The target is a stress-response A/B barrel domain-containing protein from Hyphomicrobiales.

Target sequence: MIQHCVFLRFKAAVQEAEKQAIYAAIADLKDVVPGMLEVKAGANVSPEGLASGYNDGFIVTFEDEMVRDYYLKHPKHVEVGERIVGATDGGLAGILVFDLAH

Starting nanobody, numbered sequentially along the chain: QVQLVEYGGGSVQAGGYLRLSCVASGSSFILYAMGWYRQAPGKERELVASIASGGDTNYADSVKGRFTISRDNAKNTVYLQMNSLKPEDTAVYYCAASYYTTTDFDYWGQGTQVTVSS

Structure prediction before any mutation:
Amino acid sequence: MIQHCVFLRFKAAVQEAEKQAIYAAIADLKDVVPGMLEVKAGANVSPEGLASGYNDGFIVTFEDEMVRDYYLKHPKHVEVGERIVGATDGGLAGILVFDLAH
Amino acid sequence: QVQLVEYGGGSVQAGGYLRLSCVASGSSFILYAMGWYRQAPGKERELVASIASGGDTNYADSVKGRFTISRDNAKNTVYLQMNSLKPEDTAVYYCAASYYTTTDFDYWGQGTQVTVSS
Repeated sequence: MIQHCVFLRFKAAVQEAEKQAIYAAIADLKDVVPGMLEVKAGANVSPEGLASGYNDGFIVTFEDEMVRDYYLKHPKHVEVGERIVGATDGGLAGILVFDLAH
Repeated sequence: QVQLVEYGGGSVQAGGYLRLSCVASGSSFILYAMGWYRQAPGKERELVASIASGGDTNYADSVKGRFTISRDNAKNTVYLQMNSLKPEDTAVYYCAASYYTTTDFDYWGQGTQVTVSS
């Protein structure tokens, strides 16, 4: 299984409604990506002060790396990716990706 | 959904240099991984260099230290600077792109000829 972790530094002007719309668009990919198992999304609630500005994010669970690769290239994911880059502070610099295999 | 056009091919003498460019059409160039491949007559197409959307680069051993891949996201362009050219670098050079990953490229240019004479 793959845990695809995406941590985000949203621009200050980005409203909670836009964050939720992005997360809903990611979750909707479950309808068109066989083997996409779960999406969890929300604010970073760690009390440690170690977020480095990555105060929001989501985690997608995939059956394997083949499903993860299919998800990444799916046209609907590409559209959401554009939306995310437009909403993050510094574009790609505001996106941290960590994939864990287990 | 993306179209790729290569520029800058030509003929040079061994020890010379060339700079190839590849202009991508379409939206969201920032999300593309980009690559340069080459194919000499009678040989299989081989990866020369790749650059991830995040900027990480990888090179074939045969070109390390001589070739540099770079990208300009404002111009939707990827470059291959080729220094210290050798006759064995003679090939058709292809630009390649895919969303996100450098392990599997989906979009290809028409290619540009590079000829290095001894």

All structures and effects on binding here are computed predictions, not measurements.

Is binding lost with leucine in place of Tyr32, serine in place of Ala52 and tyrosine in place of Phe105 in the binder?

Prediction: No, it is gained, and this becomes the best design so far. None of these positions touches the target steadily, before or after. The binder's Thr101 now rests against target Lys73, so the effect may be indirect.

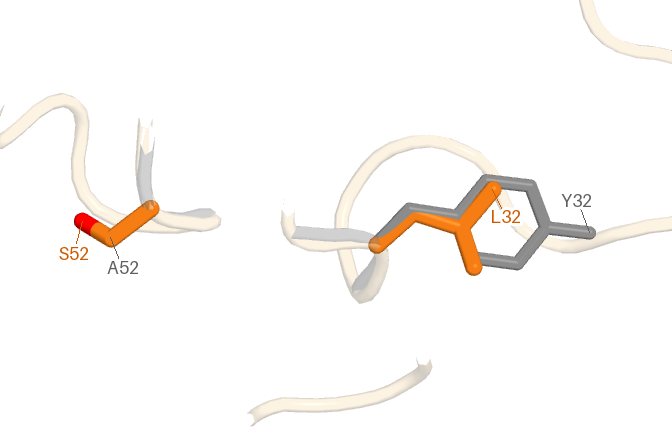
Leu32 and Ser52 have no target residue near enough to draw; close-ups show old side chains gray, new ones orange and target residues blue. In every panel, a dashed line is a polar contact in that particular model; a bond that most other predictions lack is treated as absent in the text.

Would you expect methionine in place of Ser53 and asparagine in place of Asp104 to help the binder engage the target?

Prediction: Yes, they should help, and both are carried forward. Serine only grazed target Leu92, whereas the longer, nonpolar methionine packs against it, a plausible source of the gain. Asn104 keeps the backbone hydrogen bond to target Lys73, though Thr101 loses its packing there.

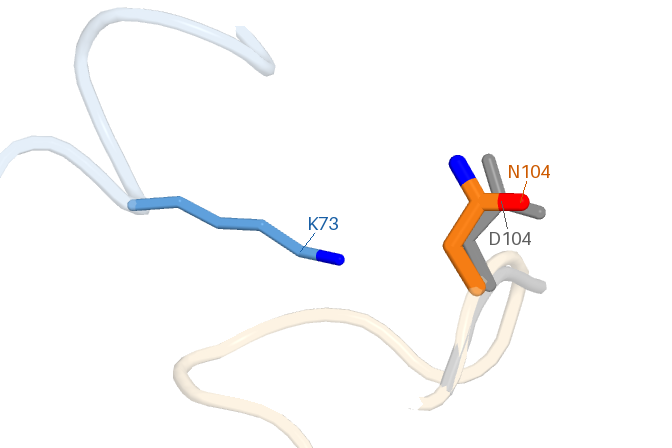
Asparagine in place of Asp104, beside target Lys73.

What verdict would you give valine in place of Ile30 and isoleucine in place of Ser98?

Prediction: Unfavourable; binding goes down, and neither is kept. In CDR1, the shorter valine still reaches target Leu92 but loses Val85. In CDR3, Ile98 leans on target Lys73, but Asn104's backbone hydrogen bond to that lysine disappears. Either loss could outweigh the new contact.

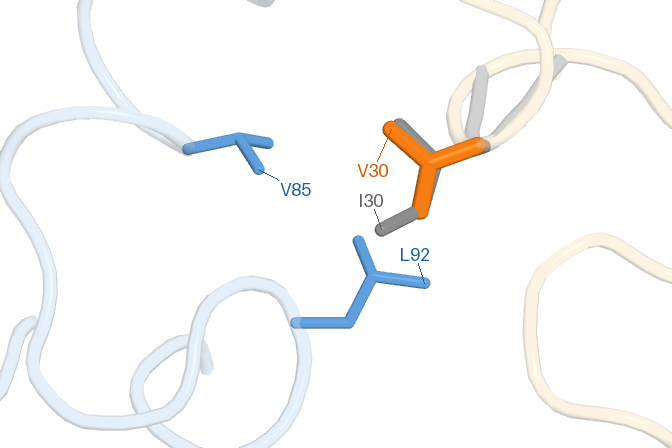
Valine in place of Ile30, with target Val85 and Leu92.

What consequence do glutamine in place of Leu31, phenylalanine in place of Tyr99 and asparagine in place of Asp106 have for binding?

Prediction: Binding becomes much weaker, with no reliable bound arrangement, and the variant is dropped. Leu31 lay against target Gly81 and Glu82, Tyr99 covered target Val78, and Asp106 formed a salt bridge with target Lys73. Neutral asparagine cannot form that bridge, but any of the mutations could be responsible.

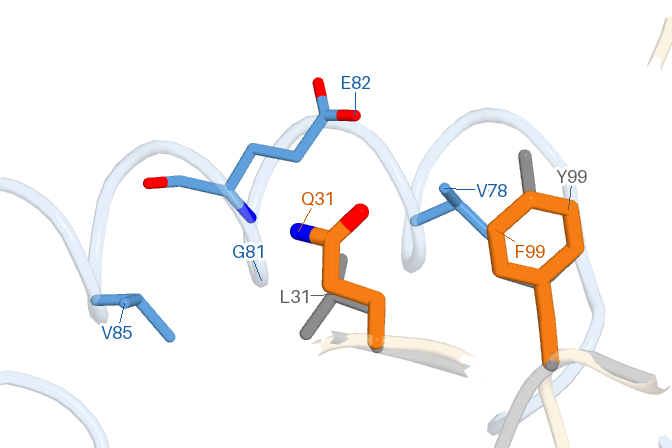
Gln31 and Phe99 laid onto the earlier pose, near target Val78, Gly81 and Glu82.

How do arginine in place of Leu31, proline in place of Tyr99 and lysine in place of Asn104 alter the interaction?

Prediction: It is greatly diminished, so the best design so far stands. No convincing complex emerges. Arginine puts a charge where leucine packed, proline removes the ring over target Val78, and the new lysine may repel target Lys73.

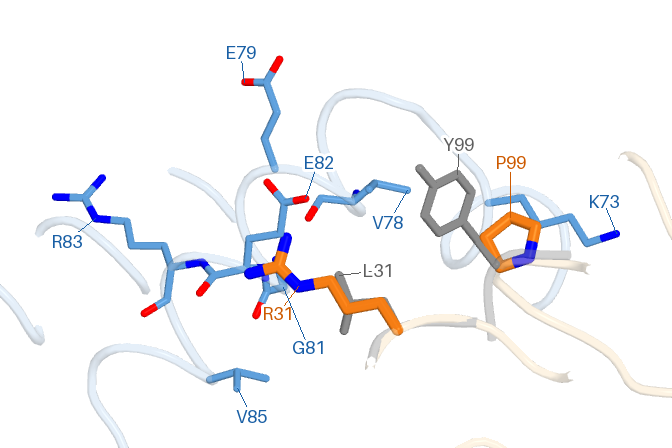
Arg31 and Pro99 laid onto the earlier pose, near target Val78, Gly81 and Glu82.

Is phenylalanine in place of Ile30, with valine in place of Tyr100, better, worse or a tie?

Prediction: Worse by a wide margin, and both are discarded. Tyr100 spanned target Leu72, His77 and Val78, while valine reaches only Leu72, probably leaving this helical surface underfilled. Phe30 keeps target Val85 but loses Leu92, and the binder's Leu31 slips off target Gly81.

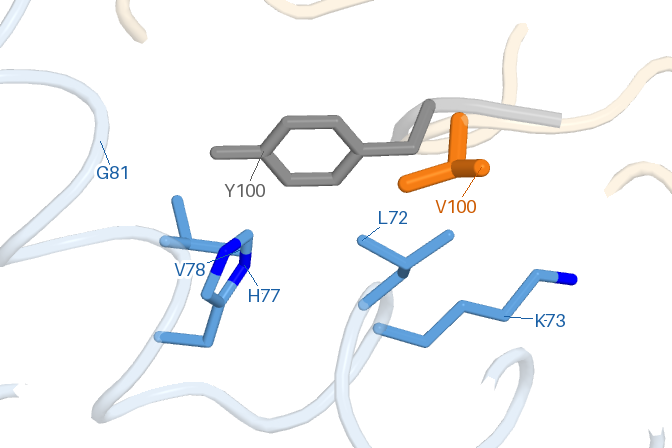
Valine in place of Tyr100, with target Leu72, His77 and Val78.

Is binding lost with phenylalanine in place of Leu31, proline in place of Tyr99 and aspartate in place of Thr101?

Prediction: Yes, it declines sharply, and none is kept. The contacts do not explain this. Phe31 retains target Gly81 and Glu82 and adds Val85, Pro99 still meets target Val78, and Asp101 gains a salt bridge to target Lys73.

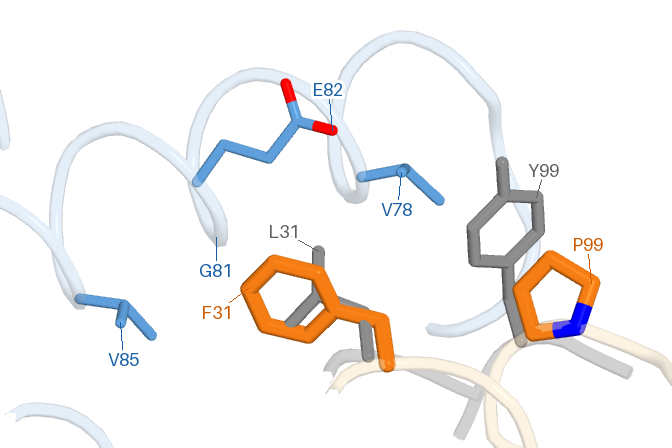
Phe31 and Pro99, with target Val78, Gly81, Glu82 and Val85.

Would you expect leucine in place of Tyr100 and serine in place of Thr101 to help engagement?

Prediction: No, they should hinder it severely, and they are set aside. Serine, like threonine, only brushes target Lys73. Leucine, like valine earlier, holds target Leu72 but gives up His77 and Val78. Nonpolar character alone seems insufficient at position 100, where a broad ring covers more of the helix.

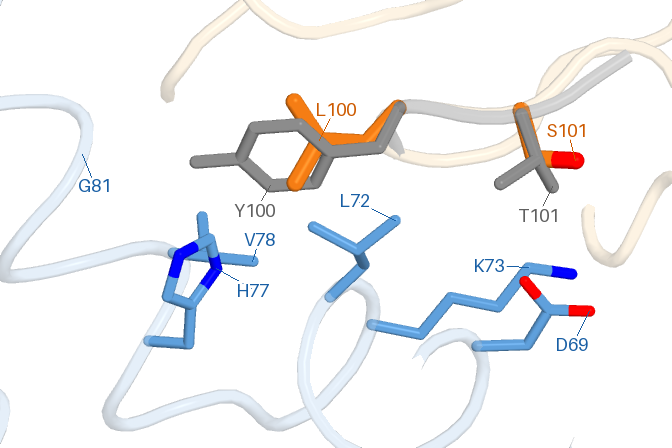
Leu100 and Ser101, with target Leu72, Lys73, His77 and Val78.

What verdict would you give isoleucine in place of Met53, phenylalanine in place of Tyr100, valine in place of Thr101 and phenylalanine in place of Tyr105?

Prediction: Favourable; binding goes up, and all four enter the best design so far. Phe100 keeps target Leu72, His77 and Val78, so the tyrosine hydroxyl appears dispensable. Valine has a methyl where threonine had a hydroxyl, and settles against target Leu72 and Lys73, previously only grazed. That packing may drive the gain, since Ile53 largely lets go of target Leu92 and position 105 still makes no steady contact.

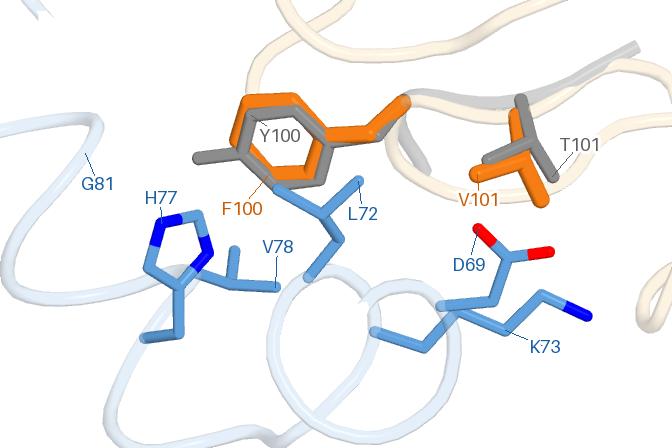
Phe100 and Val101, with target Leu72, Lys73, His77 and Val78.

What consequence do threonine in place of Ser28, tyrosine in place of Phe100 and threonine in place of Val101 have?

Prediction: Binding becomes weaker, and the mutations are not retained. Thr28 adds a hydrogen bond to target Glu82, which serine already touched, and Tyr100 matches the contacts of phenylalanine. Thr101, however, loses target Leu72 and scarcely meets Lys73, supporting a preference for valine there.

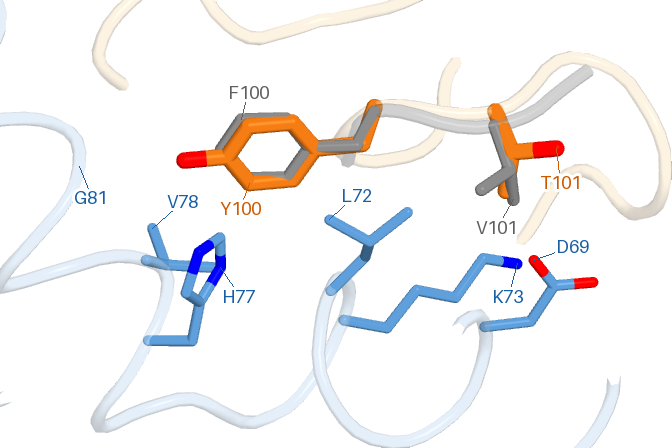
Tyr100 and Thr101, with target Leu72, Lys73, His77 and Val78.

How do tyrosine in place of Leu31, methionine in place of Ile53, asparagine in place of Tyr99 and isoleucine in place of Val101 alter the interaction?

Prediction: It is greatly diminished, with no dependable placement on the target, so nothing carries forward. Methionine was tolerated earlier, making the others likelier causes. Tyr31 may crowd target Gly81, while small, polar Asn99 seems a poor partner for target Val78.

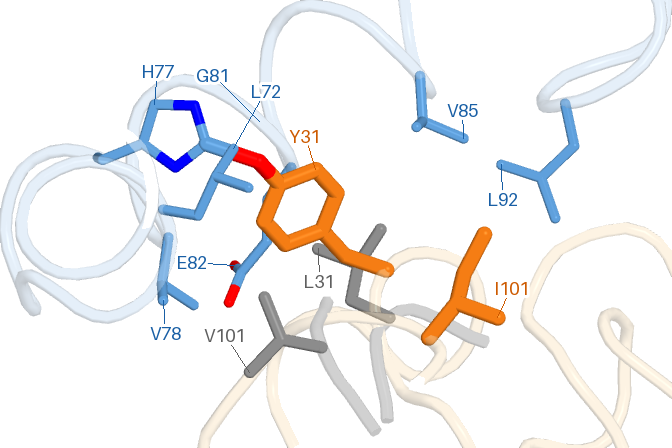
Tyr31 and Ile101, with target Leu72, Gly81, Glu82 and Val85.

Is tyrosine in place of Leu31, with leucine in place of Phe100 and phenylalanine in place of Val101, better, worse or a tie?

Prediction: Far worse, and the variant is dropped. Its position on the target is uncertain. It removes the ring that covered target Leu72, His77 and Val78, and adds rings where leucine and valine may already have filled the space.

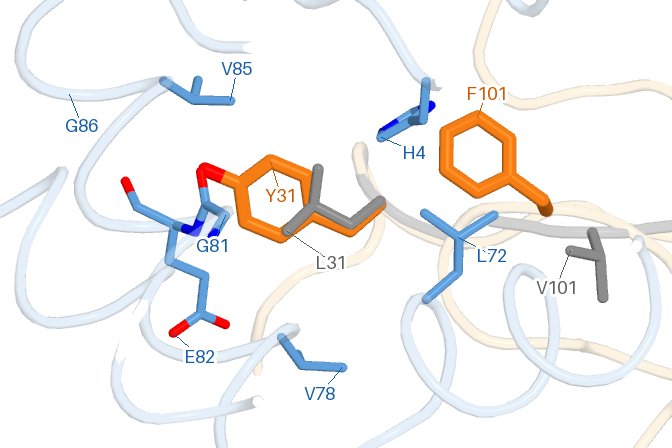
Tyr31 and Phe101 laid onto the earlier pose, near target Leu72, Gly81 and Glu82.

Is binding lost with asparagine in place of Val101 and tyrosine in place of Asn104?

Prediction: Yes, it declines, and the best design so far stays. Asn101 trades packing against target Leu72 and Lys73 for a hydrogen bond to target Asp69. Tyr104 rests on Lys73, but the backbone hydrogen bond is gone. The new contacts apparently do not repay the old.

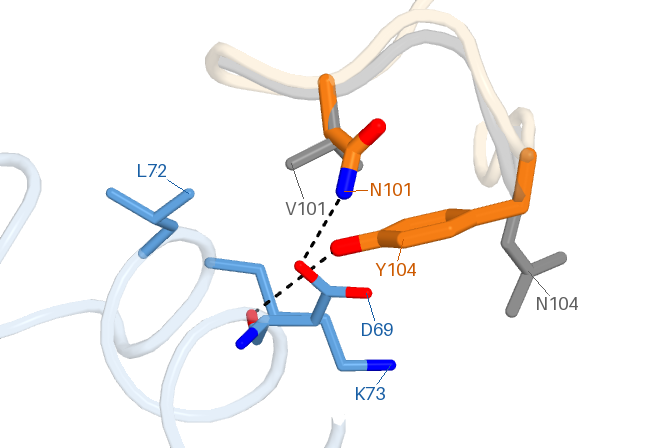
Asn101 and Tyr104, with target Asp69, Leu72 and Lys73.

Would you expect histidine in place of Ser28, tyrosine in place of Ser98, threonine in place of Val101 and threonine in place of Asp106 to help engagement?

Prediction: No, they should hinder it badly, and none is kept. No trustworthy complex forms. Larger side chains replace serines beside target Glu82 and Lys73, while the threonines remove the valine that packed on Lys73 and the charge that paired with it. Their separate costs are unknown.

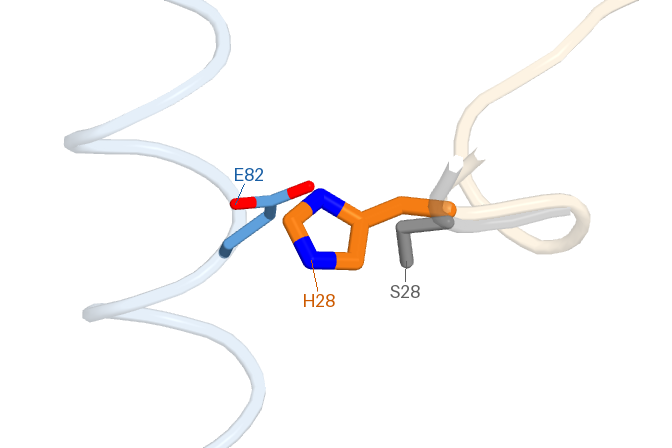
His28 laid onto the earlier pose, beside target Glu82.

What verdict would you give tyrosine in place of Ile30 and valine in place of Tyr99?

Prediction: Unfavourable; binding goes down, and both are rejected. Tyr30 presses on target Val85 and Leu92, which isoleucine by now only skims. Val99 keeps target Val78, and the binder's Thr103 gains a hydrogen bond to target Asp69. Yet Ser28 loses target Glu82 and Leu31 loses target Gly81, suggesting that CDR1 is nudged out of place.

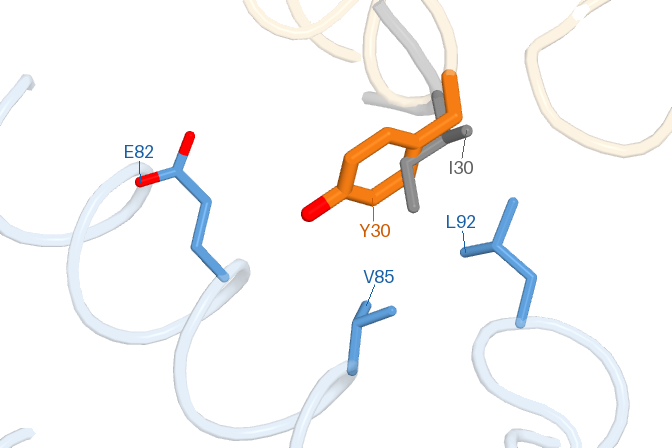
Tyrosine in place of Ile30, with target Glu82, Val85 and Leu92.

What consequence do threonine in place of Ser28 and aspartate in place of Asn104 have?

Prediction: Essentially none; binding is about unchanged, and the best design so far stays. Thr28 adds a hydrogen bond to target Glu82, and Asp104 adds a salt bridge to target Lys73 while keeping the backbone bond. These polar contacts may merely offset the cost of shedding water.

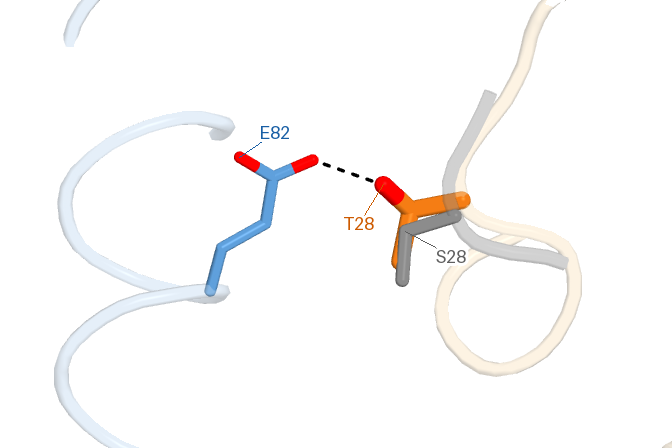
Threonine in place of Ser28, beside target Glu82.

The best design overall comes from round nine. It carries Leu32, Ser52, Ile53, Phe100, Val101 and Asn104, and is predicted to bind far better than the starting nanobody, with a confidently modelled interface.

Final sequence: QVQLVEYGGGSVQAGGYLRLSCVASGSSFILLAMGWYRQAPGKERELVASISIGGDTNYADSVKGRFTISRDNAKNTVYLQMNSLKPEDTAVYYCAASYFVTTNFDYWGQGTQVTVSS

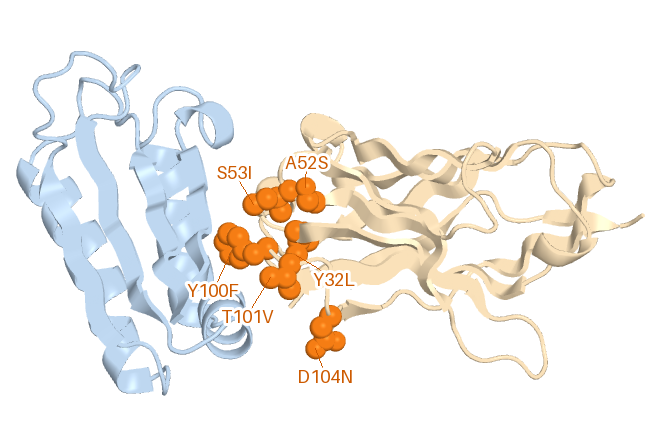
The final complex, with the target pale blue, the binder pale orange and side chains that differ from the start as orange spheres.

The predictions favour a binder that fits closely against the target's helical surface. In CDR3, they favour an aromatic ring at position 100 across target Leu72, His77 and Val78, and a compact nonpolar valine at 101 against Leu72 and Lys73. Target Lys73 also takes a backbone hydrogen bond from asparagine or aspartate at 104, and a salt bridge from Asp106. In CDR1, serine or threonine at 28 suits target Glu82.

They also favour keeping Leu31 against target Gly81 and Glu82, Tyr99 on target Val78, and Ile30 and Asp106 as they are. Every variant altering these fared worse, though always alongside other mutations. The changes to avoid appear to be aliphatic side chains at 100, polar ones at 101, bulky rings at 30 or 31, and extra hydrogen bonds or salt bridges gained at the expense of packing.